# Reading a nanobody interface on orotate phosphoribosyltransferase

An arginine on a target helix meets all three binding loops (CDRs) of the starting nanobody. The target is orotate phosphoribosyltransferase from an unclassified Acidobacteriota bacterium, possibly just one domain of it. Every structure and effect here comes from computer prediction, with no binding measured.

Target sequence: MQFRERLKQVLCEKSVKRGSFVLSSGKTSNYYLDARLTTLDSEGALCTGMAVLEVLKTLQPYPKAIGGLTMGADPIVAVVAALSHQQALLNQGVGGQVGPPVSGFLVRKEPKKHGTQQYIEGWQGAPGDPVVIVDDVCTTGGSTLKAIEQAQRAGYRVIAAICLVDREEGGREAIEKHCPFYPLFTARELLAAPETKATSGAA

Starting nanobody: EVQLVESGGGLVQPGGSLRLSCVGSGRGFEYYVMGWYRQAPGQEPEFLARITYSGITEYADSVKGRFTISRDLAKSTVYLQMDYLKPEDTAVYYCNAERVARGEEAWGQGTQVTVSS

Co-folded model of the target and the binder:
């Protein structure tokens, strides 16, 4: 099954809207992108987690955990953790090696009140542990960079960053100064289909 | 066990520049976040700048645009370039290494910077 190709279809059908929009910045746009309509869809979530896991399998070293800035990253982190564990269970005793399960963490926008001024929730690792940062949509890279910063402050080795959709607004260049960056799709790629139909997604 | 040695302080005229250096060593140093603080007599320590091991920087508003933090991983050295110095910049400058989630910190001994006509 081609989870990446199905994921593209779900994104085009559910997350990309064409028309005239006034963004929160006051600027106008000929499209609107809400990746959470895909990452919180039952099929979209599965496809997202599987597509991210395929990227993780290519990394050296294999990551111990995946995390990102709340809230866009949260569904992706949770699904990857669950699916990675399920894959490990299904491959038990087969003799082939799928990487060990990947745990998840979340990065807060503001530190916890009281205590250690902690930004990271969930998985806690050791100094130098390899981790991956994920986000749903990359624009300027600010959210991803904030998550990279907090993971590095926690002592982790950020080996890569992943996003579901890169809007190609400078984020790739900003992120690549700090680690390899793997967008699953670009906004241009999602918008390339005919105006009335983005891609053929019929089941 | 992380050890830090600052250098580059001294006397400079208003409007001048200085470059501070901090050489670090010790187990796991490459994963620490490095920073600079200063303290004038009778005042609380002031955060100035920090840099992660990959180069993500943060600056205090009081020095943004005049001070630049940088890092040379091969030399295990962090720098603070200070431009357009003012008498108010007179202080002891400290290098800091931290891993916040661990509550781990190391500090250098400090280097005096004096800006005087």
């Amino acid at each position: 099954m081609q989870f990446r190709e199905r994921l593209k279809q779900v994104l085009c059908e559910k997350s990309v809207k064409r028309g005239s929009f006034v963004l929160s910045s006051g600027k106008t746009s000929n499209y609107y992108l809400d990746a959470r309509l895909t990452t919180l869809d039952s099929e979209g979530a599965l496809c997202t987690g599987m597509a991210v896991l395929e990227v993780l399998k290519t990394l050296q070293p294999y990551p111990k955990a995946i995390g990102g800035l709340t809230m866009g990253a949260d569904p992706i982190v949770a699904v990857v953790a669950a699916l990675s564990h399920q894959q490990a269970l299904l491959n038990q005793g087969v003799g082939g090696q799928v990487g060990p399960p990947v745990s998840g963490f979340l990065v807060r926008k503001e530190p916890k009140k009281h205590g250690t001024q902690q930004y990271i929730e969930g998985w806690q690792g050791a100094p130098g542990d390899p981790v991956v940062i994920v986000d749903d949509v990359c624009t300027t890279g600010g959210s991803t960079l904030k998550a990279i910063e907090q993971a590095q402050r926690a002592g982790y080795r950020v080996i890569a960053a992943i996003c579901l959709v890169d809007r190609e607004e400078g984020g790739r260049e900003a992120i690549e100064k700090h680690c390899p960056f793997y967008p699953l799709f670009t906004a241009r790629e999602l918008l390339a289909a005919p105006e009335t139909k983005a891609t053929s997604g019929a089941a | 066990e992380v050890q830090l040695v600052e250098s580059g302080g001294g006397l400079v005229q208003p409007g001048g520049s200085l470059r501070l250096s901090c050489v670090g060593s010790g187990r796991g140093f490459e994963y620490y976040v490095m920073g600079w603080y200063r303290q004038a007599p009778g005042q609380e320590p002031e955060f100035l700048a920090r840099i992660t091991y990959s180069g993500i920087t943060e600056y205090a508003d009081s020095v943004k645009g005049r001070f630049t933090i940088s890092r040379d991983l091969a030399k295990s050295t962090v720098y603070l370039q200070m431009d357009y110095l003012k008498p108010e910049d007179t202080a002891v400058y400290y290098c800091n290494a931290e891993r916040v989630a661990r509550g781990e910190e190391a500090w250098g001994q400090g280097t005096q910077v004096t800006v005087s006509s």

Numbering runs sequentially along each chain rather than following an antibody scheme. Substitutions are always in the binder, and each variant is compared with the parent, the best design so far.

## 1. Thr52Ser

Q: What happens when Thr52Ser removes a methyl group from CDR2?

A: Predicted binding is weaker. Thr52 lies against target Glu149 and Gln152, hydrogen-bonding to the latter, while the variant cannot be placed reliably. Serine keeps the hydroxyl, so the methyl may supply packing or orient that bond.

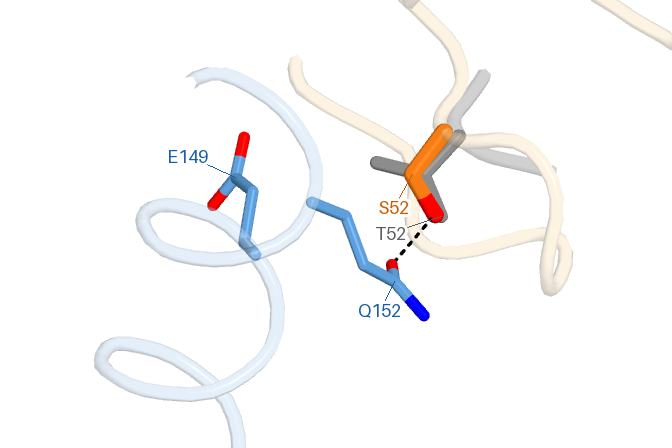
Thr52Ser near target Glu149 and Gln152, with the old side chain gray, the new one orange and target residues blue. In every panel, a dashed line is a polar contact in that particular model; the text counts only contacts that most of the models share.

## 2. Val33Ala and Tyr53Met

Q: How do Val33Ala in CDR1 and Tyr53Met in CDR2 fare together?

A: The pair is predicted to be damaging, and its position on the target is uncertain. Val33 rests on target Arg153, while Tyr53 touches target Gln152 and hydrogen-bonds to the backbone of Tyr156 and Val158. Lost bulk or lost polarity could be responsible.

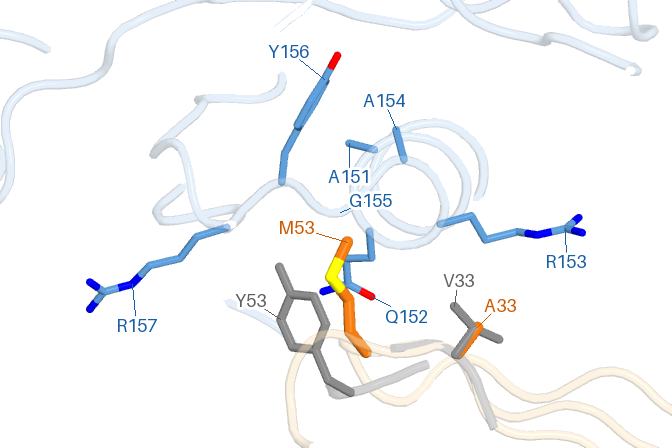
Val33Ala and Tyr53Met laid onto the parent's pose, near target Gln152, Arg153 and Tyr156.

## 3. Arg50Gly

Q: What follows when Arg50Gly removes a CDR2 side chain?

A: Predicted binding weakens, with no dependable pose. Arg50 lies against target Arg153 despite their shared positive charge. Arginines can stack, so that contact may outweigh the repulsion; glycine might also loosen the backbone.

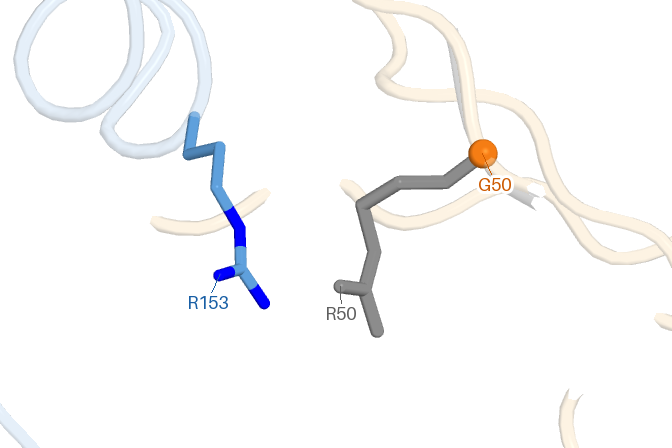
Arg50Gly laid onto the parent's pose beside target Arg153.

## 4. Arg99Ile

Q: What does Arg99Ile do in CDR3?

A: It is predicted to be advantageous and enters the parent. Arginine contacts target Pro127, whereas isoleucine contacts both Pro127 and Ala154. A branched hydrocarbon plausibly suits these nonpolar neighbours better than a long, charged chain.

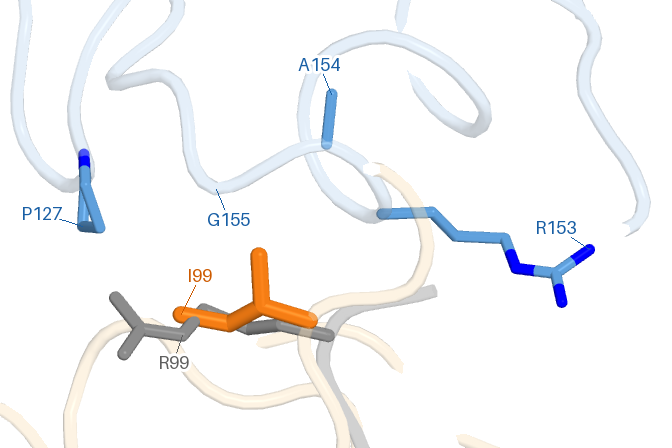
Arg99Ile with target Pro127 and Ala154.

## 5. Glu98Gly and Ile99Glu

Q: What if Glu98Gly and Ile99Glu shift an acid along CDR3?

A: Predicted binding is weaker, and no trustworthy pose emerges. Glycine cannot keep Glu98's salt bridge to target Arg153, and glutamate puts charge where Ile99 meets nonpolar target Pro127 and Ala154. Either could hurt.

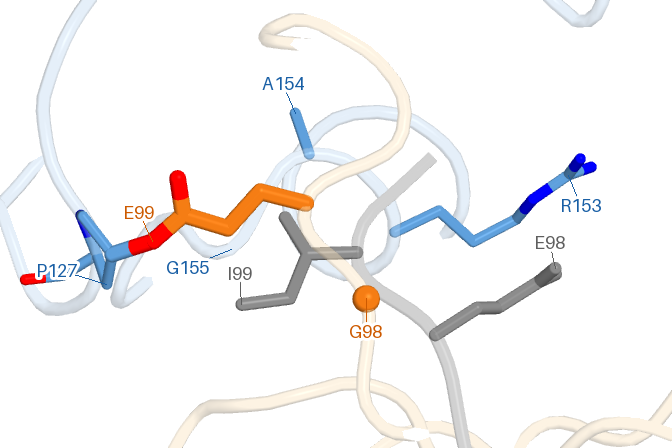
Glu98Gly and Ile99Glu near target Pro127, Arg153 and Ala154.

## 6. Arg50Lys and Glu58Asp

Q: How does CDR2 respond to Arg50Lys with Glu58Asp, both preserving charge?

A: The combination is predicted to be damaging, leaving the docking unresolved. In the parent, Arg50 touches target Arg153 and Glu58 sits near the like-charged target Glu149. Lysine lacks arginine's flat stacking group, though this variant cannot separate the substitutions.

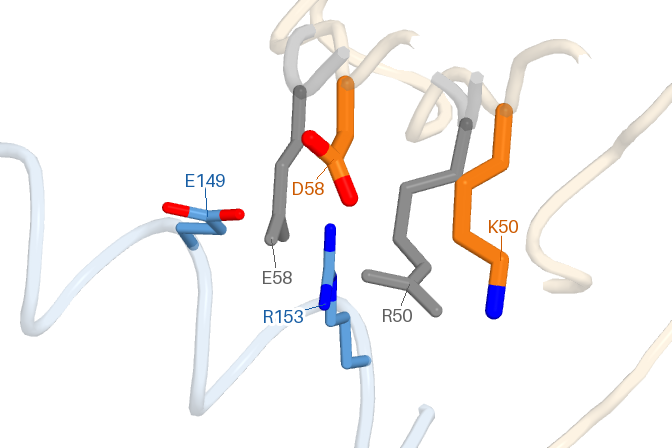
Arg50Lys and Glu58Asp with target Glu149 and Arg153.

## 7. Tyr53Gln

Q: What comes of trading a CDR2 ring for an amide through Tyr53Gln?

A: Predicted binding is stronger, so Gln53 is carried forward. Tyrosine's hydrogen bonds to the backbone of target Tyr156 and Val158 give way to one with the backbone of Gln152, which position 53 still lies against. Binder Tyr31 also gains contact with target Pro127. The slimmer polar side chain may let the loops settle more closely.

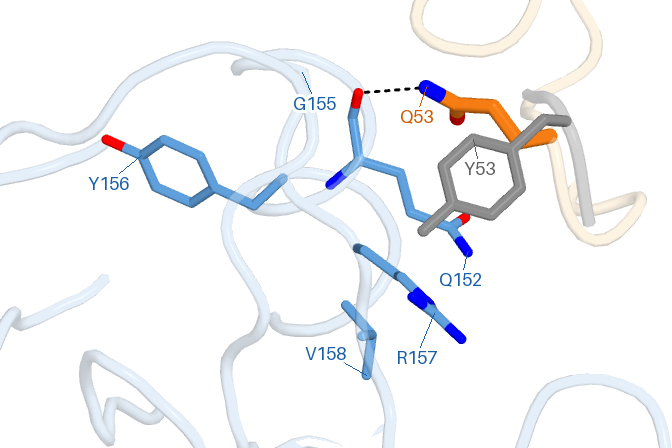
Tyr53Gln with target Gln152, Tyr156 and Val158.

## 8. Val100Lys

Q: What is the effect of adding charge to CDR3 with Val100Lys?

A: It is predicted to be tolerated, with essentially no change, and the parent keeps valine. Lysine loses valine's contact with target Gln117 and brings like charge near Arg153, but still touches that arginine and keeps their backbone-to-backbone hydrogen bond. That bond needs no particular side chain, which may explain the tolerance.

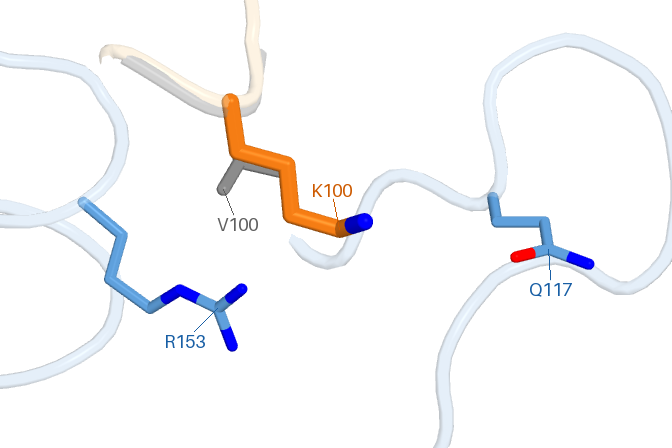
Val100Lys with target Gln117 and Arg153.

## 9. Ser54Asp

Q: How does Ser54Asp in CDR2 turn out?

A: Predicted binding is much weaker, without a credible pose. Ser54 nestles against target His178 and hydrogen-bonds to it and to Gln152, with its backbone also bonding to His178. Aspartate is larger and cannot donate as a hydroxyl does, so it probably disrupts this network.

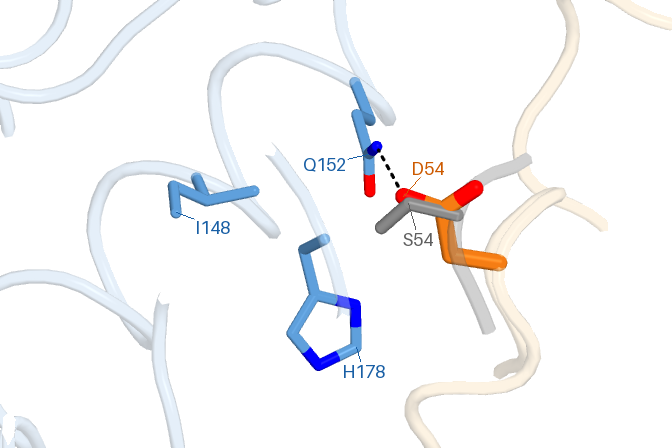
Ser54Asp with target Ile148, Gln152 and His178.

## 10. Ile56Gln

Q: What happens when Ile56Gln makes another CDR2 position polar?

A: This is predicted to be severely damaging, and the binder's placement becomes uncertain. Ile56 covers target Ile148, Glu149 and His178. An amide is probably a poor replacement for hydrocarbon on this partly nonpolar patch.

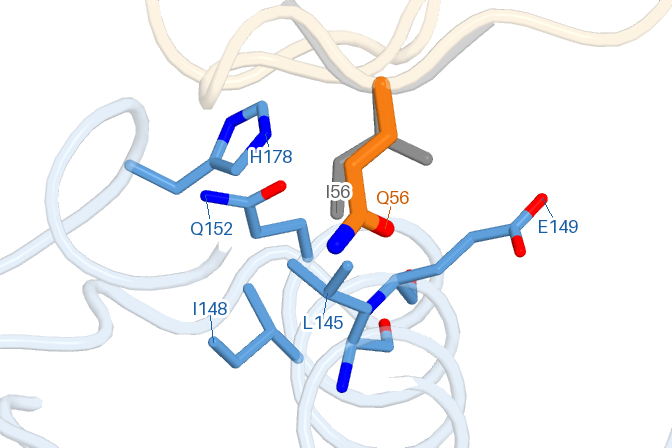
Ile56Gln laid onto the parent's pose near target Ile148, Glu149 and His178.

## 11. Ser54Leu and Arg102Gln

Q: What results from Ser54Leu in CDR2 plus Arg102Gln in CDR3?

A: Far weaker binding is predicted, with no reliable pose. Leucine cannot make serine's side-chain hydrogen bonds to target Gln152 and His178, and may crowd them. Replacing Arg102, which touches target Pro127, could also contribute.

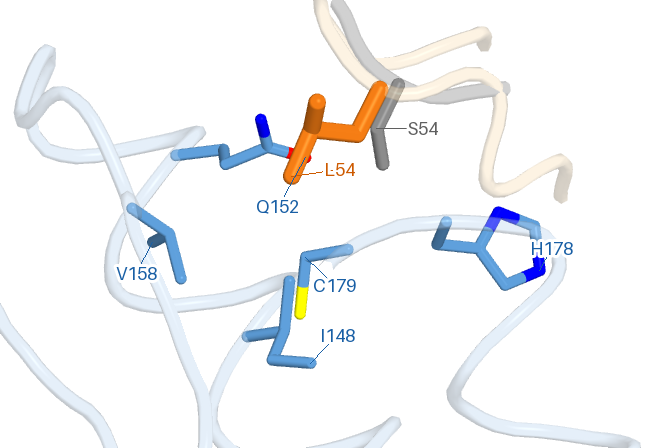
Ser54Leu near target Ile148, Gln152 and His178.

## 12. Glu58Asp and Glu104Arg

Q: How does Glu58Asp fare alongside Glu104Arg in CDR3?

A: Together they are predicted to be advantageous, and both join the parent. Asp58, like glutamate, remains near the negative target Glu149. Arg104 grazes target Pro127, where glutamate had no lasting target contact. These small changes do not clearly explain the gain, but they cast suspicion on Lys50 in variant 6.

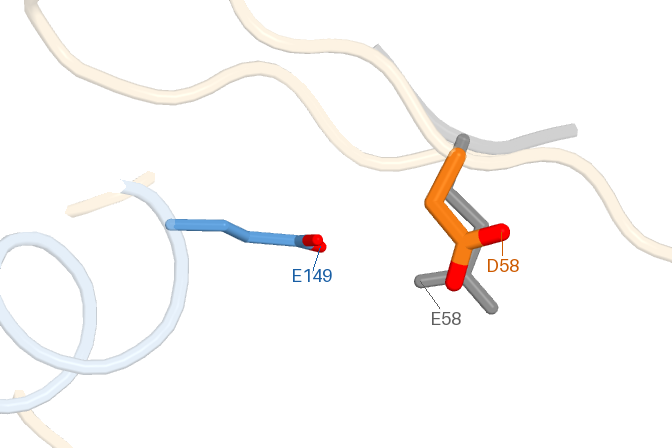
Glu58Asp beside target Glu149.

## 13. Gly28Glu and Asp58Lys

Q: What do Gly28Glu in CDR1 and the charge reversal Asp58Lys do?

A: Predicted binding strengthens, and both are kept. Glu28 brushes target Pro127, where glycine made no persistent contact. Lys58 only skims target Glu149, but the like-charge pairing is gone, and binder Arg50 now forms a salt bridge with Glu149. Meanwhile, binder Glu98 loses its bridge to target Arg153, and binder Ala101 leaves target Ala154. Better charge matching around Glu149 is a plausible cause, though neither substitution is isolated.

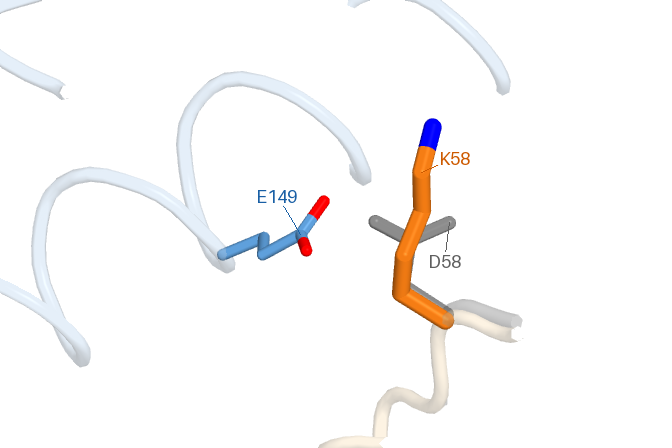
Asp58Lys beside target Glu149.

## 14. Glu28Pro

Q: What follows from Glu28Pro in CDR1?

A: It is predicted to be highly damaging. Glutamate's faint touch on target Pro127 disappears, which seems too little to explain the drop. Proline's restricted backbone may distort the loop.

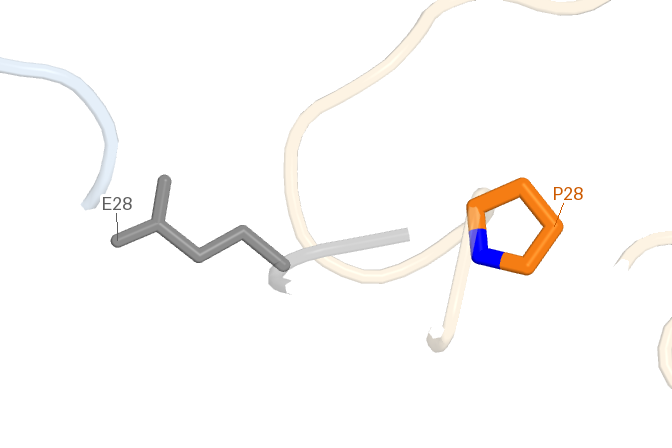
Glu28Pro with the old binder laid onto the new pose and no target residue close enough to draw.

## 15. Tyr31Gly and Arg50Tyr

Q: What if Tyr31Gly removes a ring from CDR1 while Arg50Tyr adds one to CDR2?

A: Predicted binding is much weaker. Tyr31's packing against target Pro127 and Gly128 gives way to glancing contacts with Gln152 and Gly155. Tyr50 touches target Glu149 and Arg153, but offers Glu149 a hydrogen bond in place of a salt bridge. Either loss could dominate, and binder Ala101 regaining target Ala154 does not compensate.

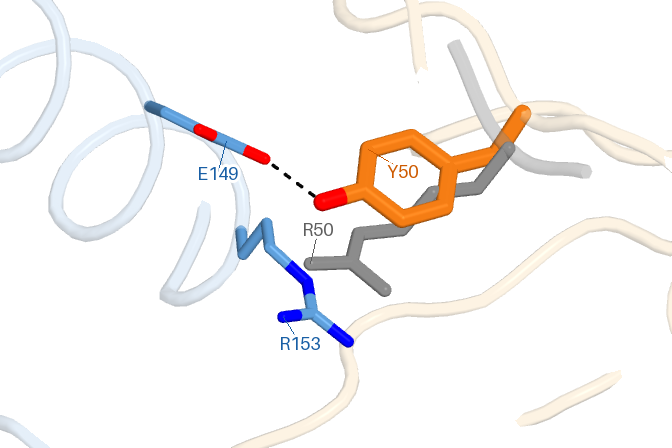
Arg50Tyr with target Glu149 and Arg153.

## 16. Tyr31Lys and Ser54Lys

Q: How do two new lysines, Tyr31Lys and Ser54Lys, fare?

A: The pair is predicted to be very damaging, and no convincing pose remains. It removes the ring lying on target Pro127 and Gly128 and the hydroxyl bonding to Gln152 and His178. Blame cannot be divided, but every variant replacing Ser54 is consistent with a need for something small and polar.

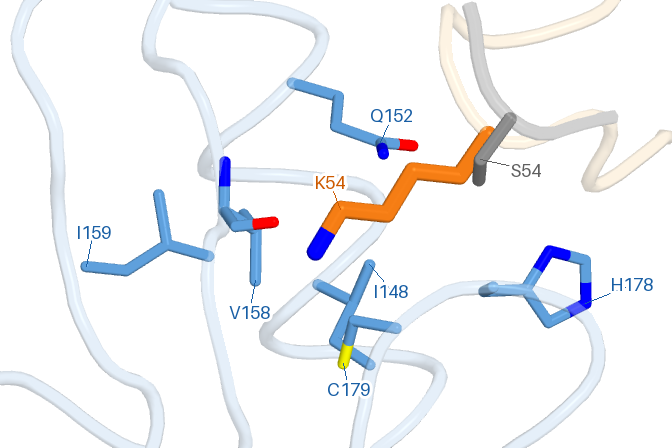
Ser54Lys laid onto the parent's pose near target Ile148, Gln152 and His178.

## What this target wants

Variant 13 is the best overall, carrying Gly28Glu, Tyr53Gln, Glu58Lys, Arg99Ile and Glu104Arg. Its predicted binding is far stronger than the starting design's, and its interface is modelled with confidence.

Final nanobody: EVQLVESGGGLVQPGGSLRLSCVGSGREFEYYVMGWYRQAPGQEPEFLARITQSGITKYADSVKGRFTISRDLAKSTVYLQMDYLKPEDTAVYYCNAEIVARGREAWGQGTQVTVSS

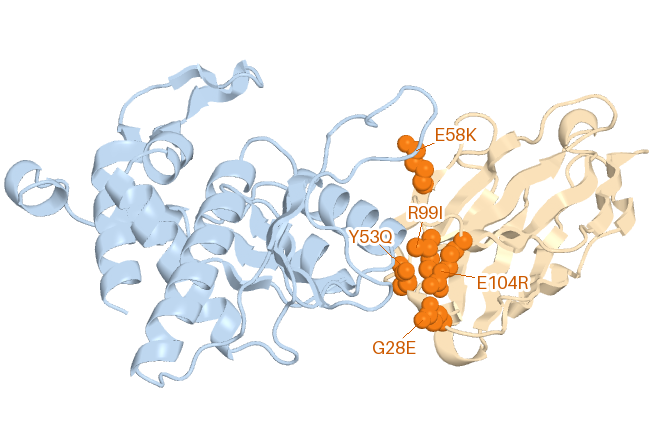
The final complex, with the target pale blue, the binder pale orange and side chains that differ from the start as orange spheres.

The predictions favor a closely fitted CDR2: Thr52, Gln53 and a small Ser54 hydrogen-bonding around target Gln152 and His178, with hydrophobic Ile56 over target Ile148. Near target Glu149, they favor arginine at binder position 50 and probably a non-acidic residue at 58.

Elsewhere, the best model places nonpolar Ile99 against target Pro127 and Ala154, Tyr31's ring against target Pro127 and Gly128, and Val33 against target Arg153. Binder position 100 bonds to Arg153 through its backbone and accepts valine or lysine.

The predictions argue against bulk or charge at binder position 54, trimming Thr52, an amide at 56, replacing Arg50 and proline at 28. They also disfavor removing Tyr31, though that evidence comes only from paired substitutions.